# Nanobody variants against an HMA domain-containing protein

How does a binder cover a patch of valine and isoleucine when lysine, arginine and glutamate lie right beside it? Nonpolar side chains gain from shedding water, while charged ones pay for it unless they find a partner. That is the problem posed by the strands of our target, an HMA domain-containing protein from Candidatus Marsarchaeota. All structures and outcomes here are computed rather than measured, so real binding may differ.

The target sequence: MSPYYVGDLEMSVNKKVAIIKVRGMHCEGCAKSIENALRLLDGVSSASVEFNKRRAIVEYNPEITDVDKLRQAITDAGYDA

Our starting nanobody: EVQLVESGGGLVQAGGSLRLFCAASGFTDELVEGAWLRQAPGKRREWVAYINILGSTDYADSVRDRFTISRDNAKNTVSLQMNSLKPEDTAIYFCAAADPSGSGLYNLEDYYQHWGQGTQVTVSS

Predicted structure:
């Protein structure tokens, strides 16, 4: 059985979570810089960058932005994504 | 292997409270969301609440303001505080968890890859 058959099943298309691998981070300051860059994007409601796992976790509105734009913001900040 | 185990179900009088727990084990680093769903006798399973890896939450309208989903200090446990329980809350409650979204169009029935076996909650009048 799945939630497909419950009433308001077409919820939350306004929020998705992406996990994006990030290369080139050398310190915790790098992670914070990427977090700040992501949070400035339209459509991003939250971002966390985990330095030890070399990844960004981003909650975003897919009607406003997409994973390609999230990757571009990381690239514009000077890191490979 | 990700394994989810629910606990905390039981019998309670209307107006009472219960707290459900969902313990996750295995490769949990890739889980992006935890959720509770429920299935009442003779009805389809319905979504109740979720909490994602960033702390965002949402609730079905039928339980909004009565139920609270949260993570325990241990980080591998998701819980559901159920207050002001009604007989219509009687159901088997399932814990579910999602891996990162990477596939095409999203359908809630395919969203959760990991499921517990369920815990019974019975609310008597």
């Amino acid at each position: 059985m799945s939630p497909y058959y419950v009433g308001d099943l077409e919820m939350s298309v306004n929020k998705k979570v992406a996990i994006i691998k990030v290369r080139g981070m050398h310190c915790e300051g790098c992670a914070k810089s990427i977090e700040n860059a992501l949070r400035l994007l339209d459509g991003v409601s939250s971002a966390s960058v985990e330095f030890n796992k070399r990844r960004a976790i981003v909650e975003y509105n897919p009607e406003i932005t997409d994973v390609d734009k999230l990757r571009q913001a990381i690239t514009d900040a000077g890191y490979d994504a | 292997e990700v394994q989810l185990v629910e606990s905390g179900g039981g019998l309670v009088q209307a107006g009472g409270s219960l707290r459900l727990f969902c313990a996750a084990s295995g490769f949990t680093d890739e889980l992006v969301e935890g959720a509770w769903l429920r299935q009442a006798p003779g009805k389809r399973r319905e979504w109740v609440a979720y909490i994602n890896i960033l702390g965002s939450t949402d609730y079905a309208d039928s339980v909004r303001d009565r139920f609270t989903i949260s993570r325990d200090n241990a980080k591998n446990t998701v819980s559901l505080q159920m207050n002001s329980l009604k007989p219509e809350d009687t159901a088997i409650y399932f814990c579910a968890a999602a891996d990162p979204s990477g596939s095409g169009l999203y359908n809630l029935e395919d969203y959760y890859q990991h499921w517990g076996q369920g815990t019974q909650v019975t609310v008597s009048s």

Numbering runs sequentially along each chain, and residues are the binder's unless marked as the target's. At the start, CDR1 places Asp29 by target Lys53 and Val32 against target Val17 and Ile19. CDR2 lies across target Ile57 to Glu59, and CDR3 reaches target Tyr4, Leu9 and Ile19. Each step mutates the running best, and only improvements carry forward.

1. We evaluate p.Leu54Tyr + p.Ser56Tyr + p.Leu108Val, and the result is a looser predicted binder than the start. Leu54 had rested on target Ser46 and Ile57 to Glu59, Ser56 had hydrogen-bonded to target Glu59, and Leu108 had touched target Leu9. The variant cannot be placed reliably. The tyrosines may crowd CDR2, but we cannot separate the mutations.

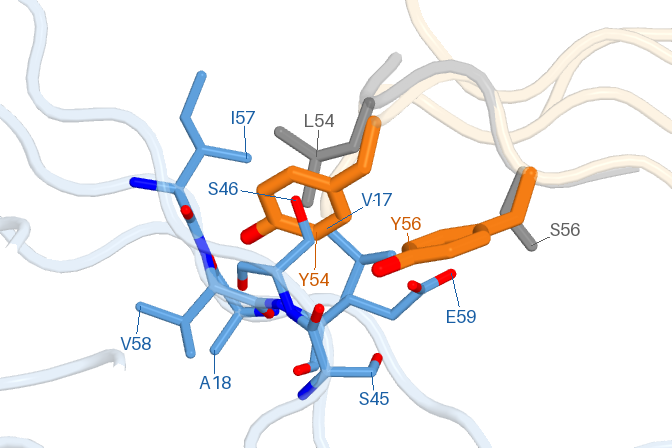
Here p.Leu54Tyr + p.Ser56Tyr is overlaid on the earlier pose near target Ile57 and Glu59, with old side chains gray, new ones orange and target residues blue. Each close-up shows one of several predicted models, with close polar atoms joined by dashes; the discussion ignores those that don't recur across predictions.

2. With p.Ile53Trp + p.Ser56Pro + p.Tyr106Leu installed, we expect an inferior binder. Its position is uncertain. Tryptophan may be too large for Ile53's place against target Ile57, and proline removes the hydroxyl at 56. Tyr106, in CDR3, had no stable contact to lose.

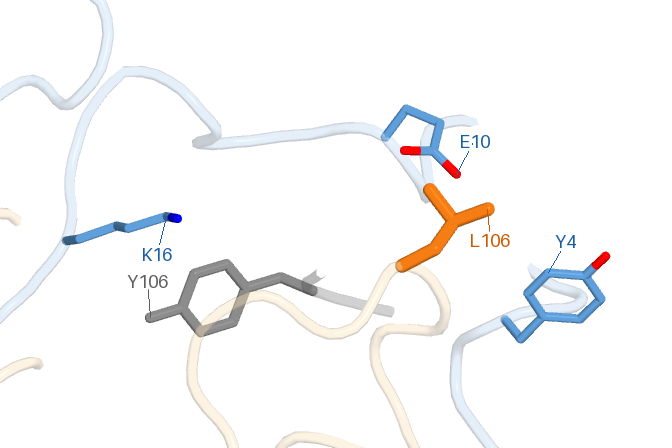
The p.Tyr106Leu mutation is overlaid on the earlier pose, with target Tyr4, Glu10 and Lys16.

3. The predicted affinity of the p.Leu31Ile + p.Tyr50Lys variant is higher than that of the running best. In CDR2, Tyr50 only grazed target Ser12 and Lys15, whereas Lys50 leans on target Met11 in a shifted pose. Position 31 has no lasting contact either way. Both mutations carry forward and share the credit.

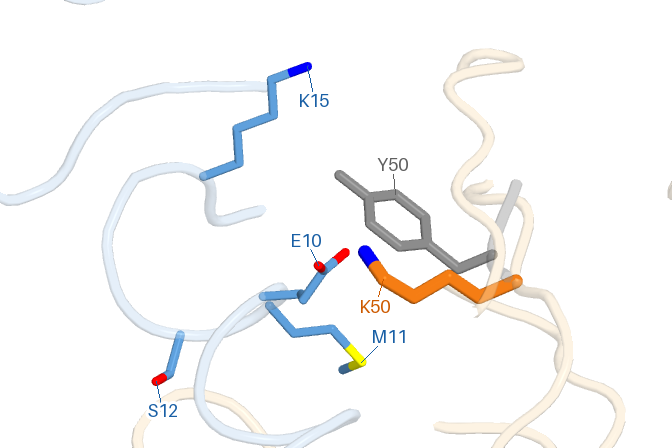
The p.Tyr50Lys mutation appears with target Met11, Ser12 and Lys15.

4. The combination p.Ser56Thr + p.Leu105Pro + p.Tyr111Phe is favorable for predicted binding. Ser56 had been hydrogen-bonding to target Lys15. As the pose adjusts, Thr56 both bonds to and rests against target Glu59, plausibly helped by its added methyl. In CDR3, neither Pro105 nor Phe111 holds a contact. We keep all three.

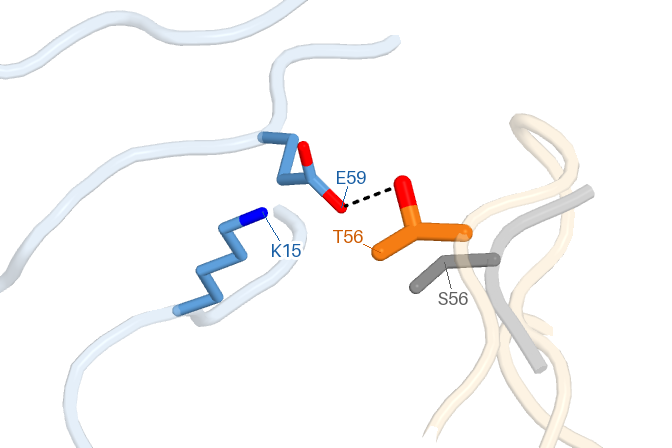
The p.Ser56Thr mutation appears with target Lys15 and Glu59.

5. When p.Asn52Glu + p.Leu54Asp + p.Pro100Asp is introduced, the modelled complex is far weaker, with no dependable pose. Asn52 had hydrogen-bonded to target Glu59, Leu54 lay against that same residue, and Pro100 covered target Ile19. The new carboxylates probably face both like-charge repulsion and the cost of burial against nonpolar surface.

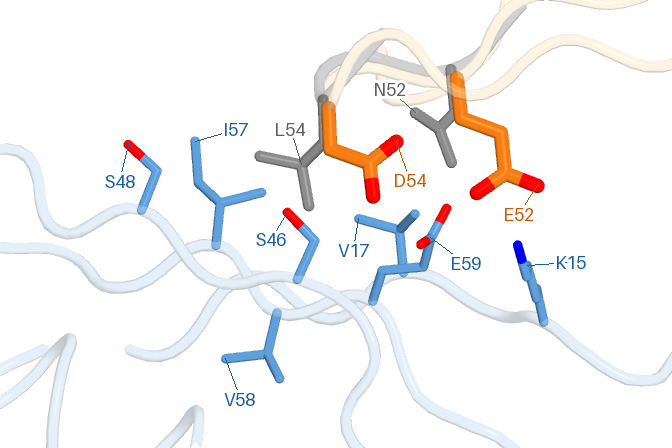
The p.Asn52Glu + p.Leu54Asp pair is overlaid on the earlier pose, with target Val17, Ile57 and Glu59.

6. Relative to the running best, p.Glu30Leu + p.Val32Leu + p.Tyr106Ser makes the predicted interaction far weaker. No clear arrangement emerges. Glu30 and Tyr106 had only skimmed the target, while Val32 sat on target Val17 and Ile19, where a longer leucine may not fit.

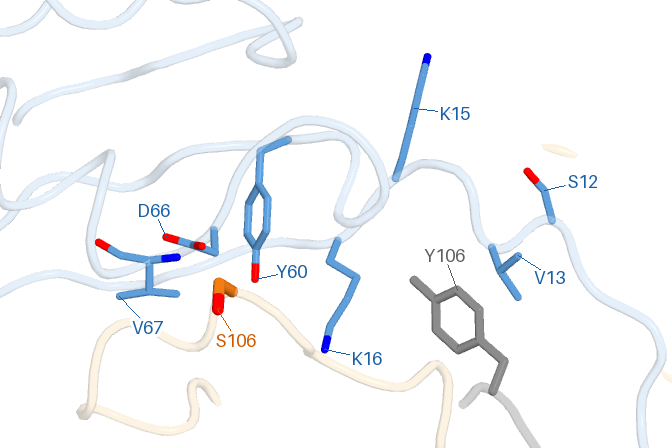
The p.Tyr106Ser mutation is overlaid on the earlier pose, with target Val13, Lys15 and Lys16.

7. Now p.Asp29Gly is evaluated, and it gives a looser predicted binder. Asp29 had a salt bridge to target Lys53 and a backbone hydrogen bond to target Arg55, and glycine keeps neither. The binder shifts and Glu30 pairs with target Arg55, apparently without making up the loss.

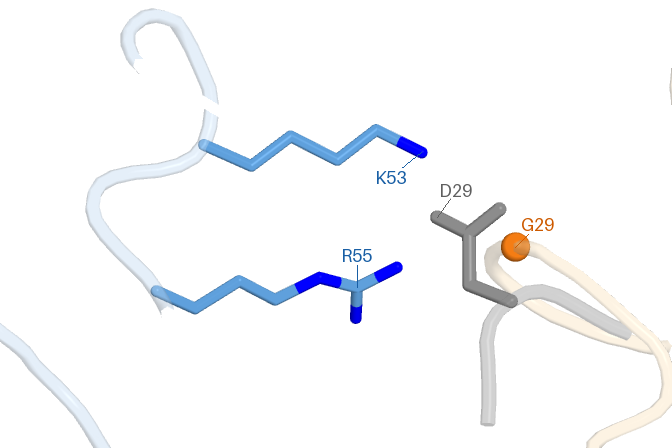
The p.Asp29Gly mutation appears with target Lys53 and Arg55.

8. With p.Leu108His installed, we expect a superior binder. Leu108 lay against target Val6 and Leu9, while His108 only brushes target Asn14, and the nanobody adopts a different pose. So faint a contact does not explain the gain, which may come from the rearrangement. His108 joins the running best.

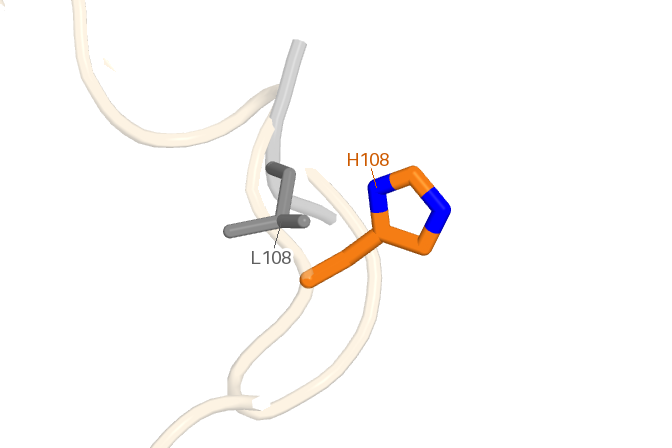
For p.Leu108His, the old binder is overlaid on the new pose, with no target residue near enough to draw.

9. The computed affinity of the p.Ile53Val variant is far lower. Valine still reaches target Ile57, but the pose moves, and Asn52, Leu54 and Thr56 lose their packing against target Val17, Val58 and Glu59, respectively. Asp29 and Tyr106 gain contacts, to little apparent benefit. Isoleucine's extra carbon may help seat the whole of CDR2.

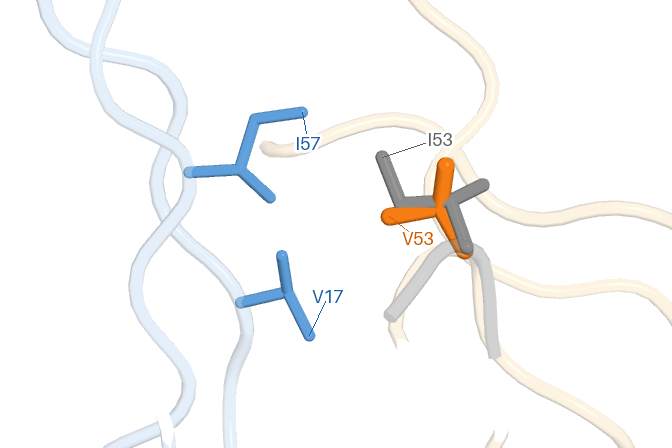
The p.Ile53Val mutation appears with target Val17 and Ile57.

10. The combination p.Leu54Ile + p.Gly104Pro + p.Pro105Arg is strongly unfavorable for predicted binding, and the pose is unresolved. Gly104 had a main-chain hydrogen bond with target Asn14, which proline, rigid and lacking an amide hydrogen, could disrupt. Isoleucine's earlier branch may also fit Leu54's broad patch poorly.

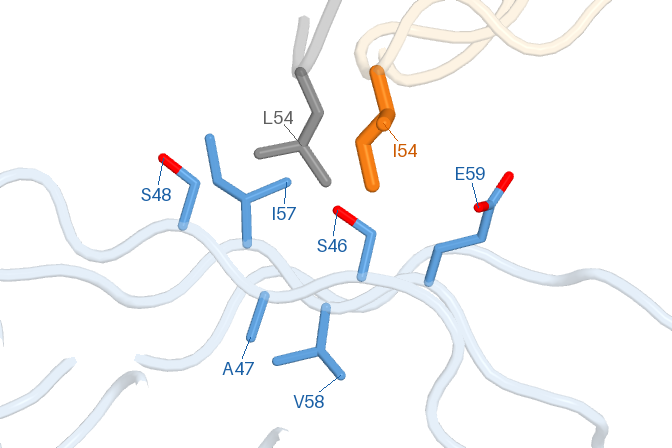
The p.Leu54Ile mutation appears with target Ser46, Ser48 and Ile57 to Glu59.

11. When p.Leu54Met + p.Pro100Gln + p.Phe111Leu is introduced, the modelled complex is far weaker. Met54 retains only target Ser46 and Ile57, Gln100 leaves target Ile19, and Leu111 lacks phenylalanine's contact with target Asn14. CDR3 also loses backbone hydrogen bonds to target Ser12 and Asn14. New salt bridges from Glu30 seem insufficient to compensate.

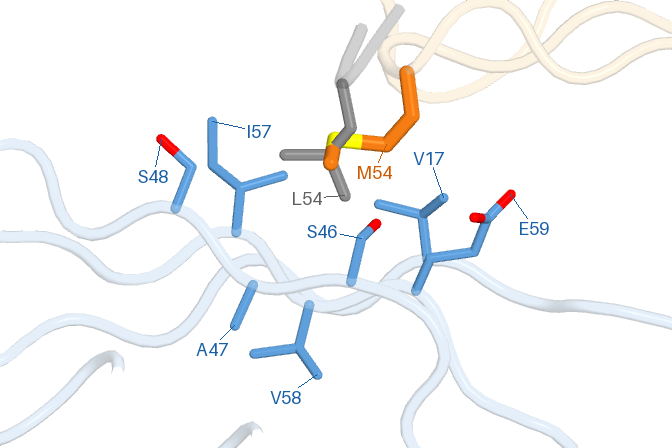
The p.Leu54Met mutation appears with target Ser46 and Ile57 to Glu59.

12. Relative to the running best, p.Asn52Ala leaves the predicted interaction about the same. Alanine gives up target Val17 and the hydrogen bond to target Glu59, and Leu54 loses some packing. In the shifted pose, Glu30 and Glu33 form salt bridges with target Arg55 and Lys15, perhaps balancing those losses. We keep Asn52.

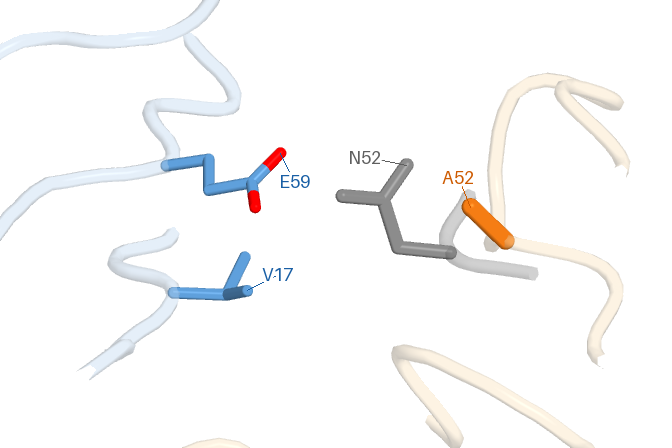
The p.Asn52Ala mutation appears with target Val17 and Glu59.

13. We evaluate p.Ile53Thr + p.Gly102Lys, and the result is a far looser predicted binder with no trustworthy placement. Threonine offers target Ile57 a smaller, more polar partner. Gly102 had been just touching target Lys16, so lysine there may be repelled. Either could be responsible.

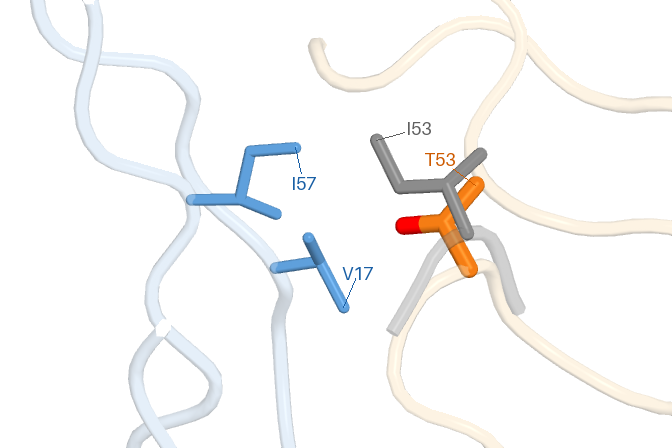
The p.Ile53Thr mutation appears with target Val17 and Ile57.

14. With p.Gly104Met installed, we expect an inferior binder. Methionine finds no stable partner, and glycine's main-chain bond to target Asn14 disappears, as do backbone bonds from Tyr106 and Asn107, although Asp29 and Tyr106 gain other contacts. Glycine's flexibility may let CDR3 lie along the target backbone.

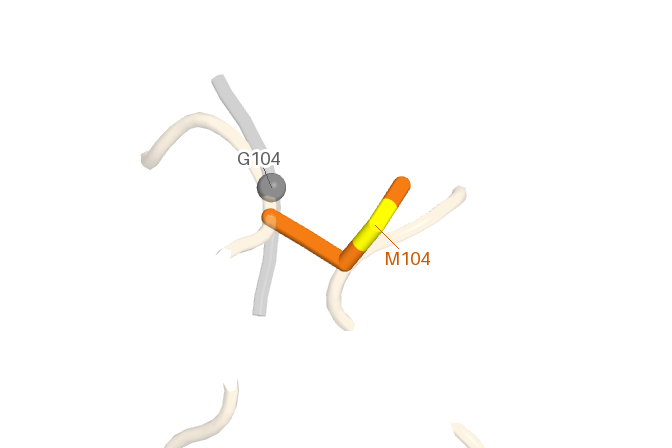
For p.Gly104Met, the old binder is overlaid on the new pose, with no target residue within drawing range.

15. The computed affinity of the p.Lys50Asp + p.Asn52Gln + p.Ile53Phe variant is far lower, and its geometry is uncertain. Lys50 had only grazed target Asn14. Beyond that charge reversal, the larger side chains at 52 and 53 may crowd target Val17 and Ile57.

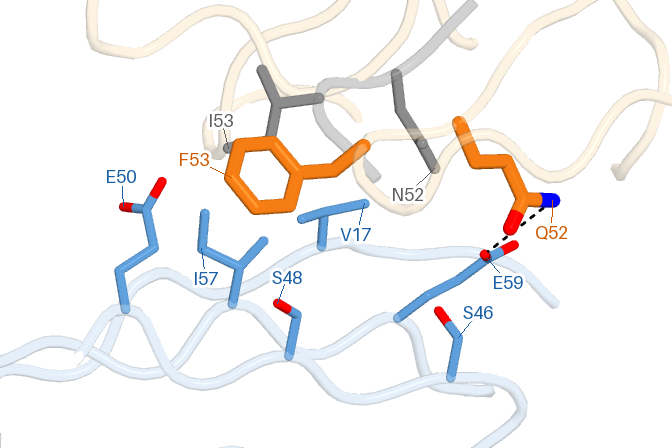
The p.Asn52Gln + p.Ile53Phe pair appears with target Val17, Ile57 and Glu59.

16. The pair p.Val32Thr + p.Leu54Gln is strongly unfavorable for predicted binding, and yields no convincing pose. Both mutations roughly preserve size while adding polarity. Since the original side chains covered target Val17, Ile19 and Ile57, lost hydrophobic packing is a likely cause.

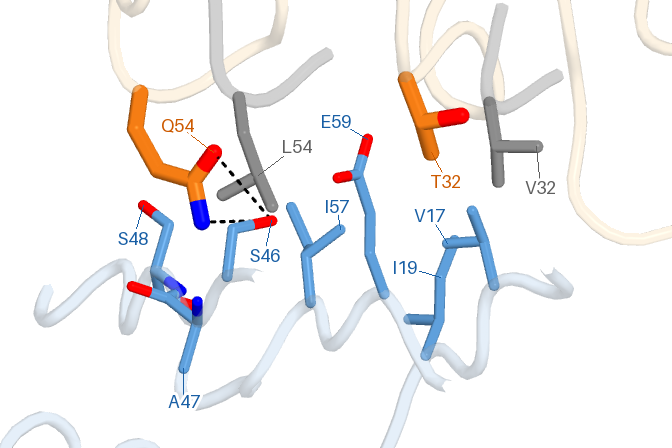
The p.Val32Thr + p.Leu54Gln pair appears with target Val17, Ile19 and Ile57.

17. When p.Asn52Tyr + p.Ile53Leu is introduced, the modelled complex is far weaker. Tyr52 lies against target Lys15 and Val17 without bonding to target Glu59, and Leu53 still meets target Ile57. Meanwhile Gly104 and Tyr106 lose their main-chain bonds to the target, suggesting that reshaping CDR2 displaces CDR3.

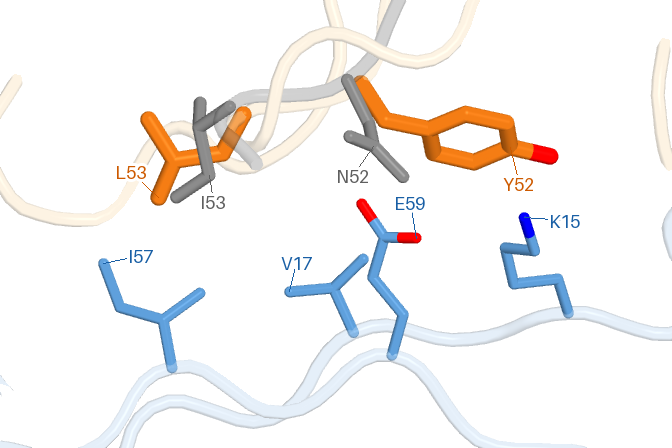
The p.Asn52Tyr + p.Ile53Leu pair appears with target Lys15, Val17, Ile57 and Glu59.

18. Relative to the running best, p.Lys50Tyr makes the predicted interaction far stronger, and we keep it. The restored tyrosine merely trades a glancing contact with target Asn14 for one with target Val17. However, the pose shifts, pairing Glu33 with target Lys16 and Glu30 with target Arg55, while Gly104's bond and some Leu54 packing go. Removing a positive charge may suit this lysine-rich region. Lys50 arrived with Ile31 in another pose, so step 3 never established its individual value.

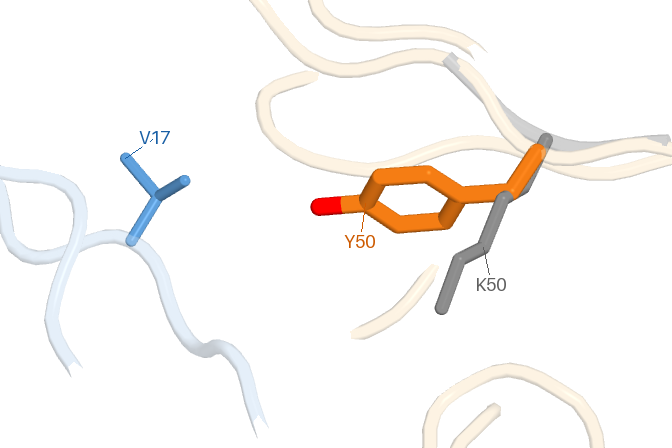
For p.Lys50Tyr, the old binder is overlaid on the new pose, with target Val17.

19. We evaluate p.Ile53Glu + p.Leu54Arg, and the result is a far looser predicted binder that cannot be positioned reliably. Both original side chains covered target Ile57, and charged replacements would probably resist shedding water there.

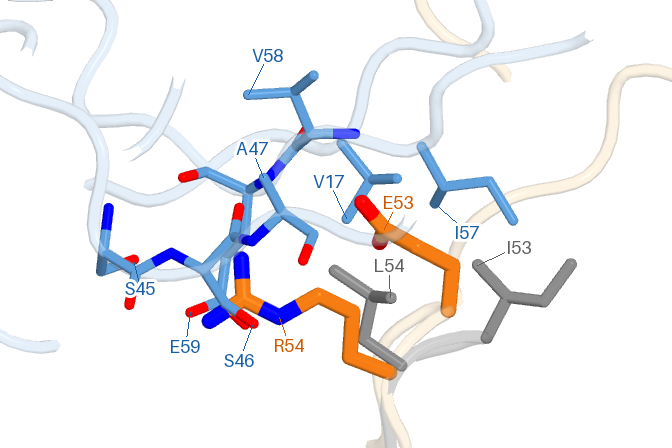
The p.Ile53Glu + p.Leu54Arg pair is overlaid on the earlier pose, with target Ser46, Ile57 and Glu59.

The best design overall comes from step 18 and is predicted to bind far better than the start. It carries p.Leu31Ile + p.Ser56Thr + p.Leu105Pro + p.Leu108His + p.Tyr111Phe, with position 50 back at tyrosine.

Its sequence: EVQLVESGGGLVQAGGSLRLFCAASGFTDEIVEGAWLRQAPGKRREWVAYINILGTTDYADSVRDRFTISRDNAKNTVSLQMNSLKPEDTAIYFCAAADPSGSGPYNHEDFYQHWGQGTQVTVSS

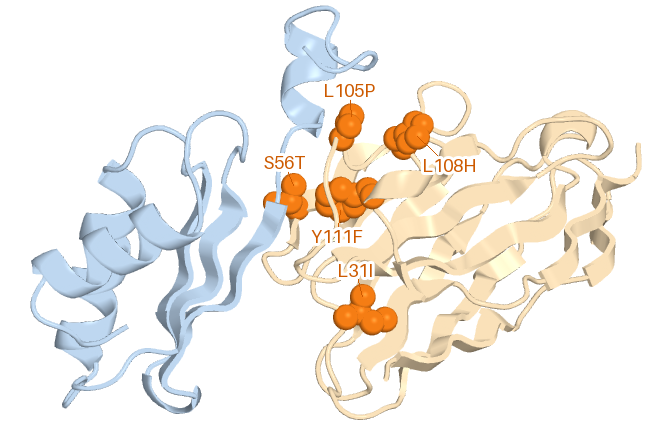
The final complex shows the target in pale blue and the binder in pale orange, with side chains that differ from the start as orange spheres.

So what does this target want? The predictions favor an aliphatic center, with Val32 on target Val17 and Ile19, and Ile53 and Leu54 on target Ile57. The evidence is cleanest at 53, where even valine is costly, while 32 and 54 change only alongside other positions. Small polar side chains at 52 and 56 hydrogen-bond to target Glu59, although alanine does about as well at 52.

Around that center, the favored design sets Glu30 against target Lys53 and Arg55 and Glu33 against target Lys16, with tyrosine preferred to lysine at 50. In CDR3, the predictions prefer glycine to methionine at 104 and histidine to leucine at 108. Pro105, Tyr106 and Asn107 gather on target Val13, and Phe111 rests on target Lys16. The predictions argue against adding charge, polarity or bulk to the aliphatic center, and against trusting a new salt bridge to repay lost packing.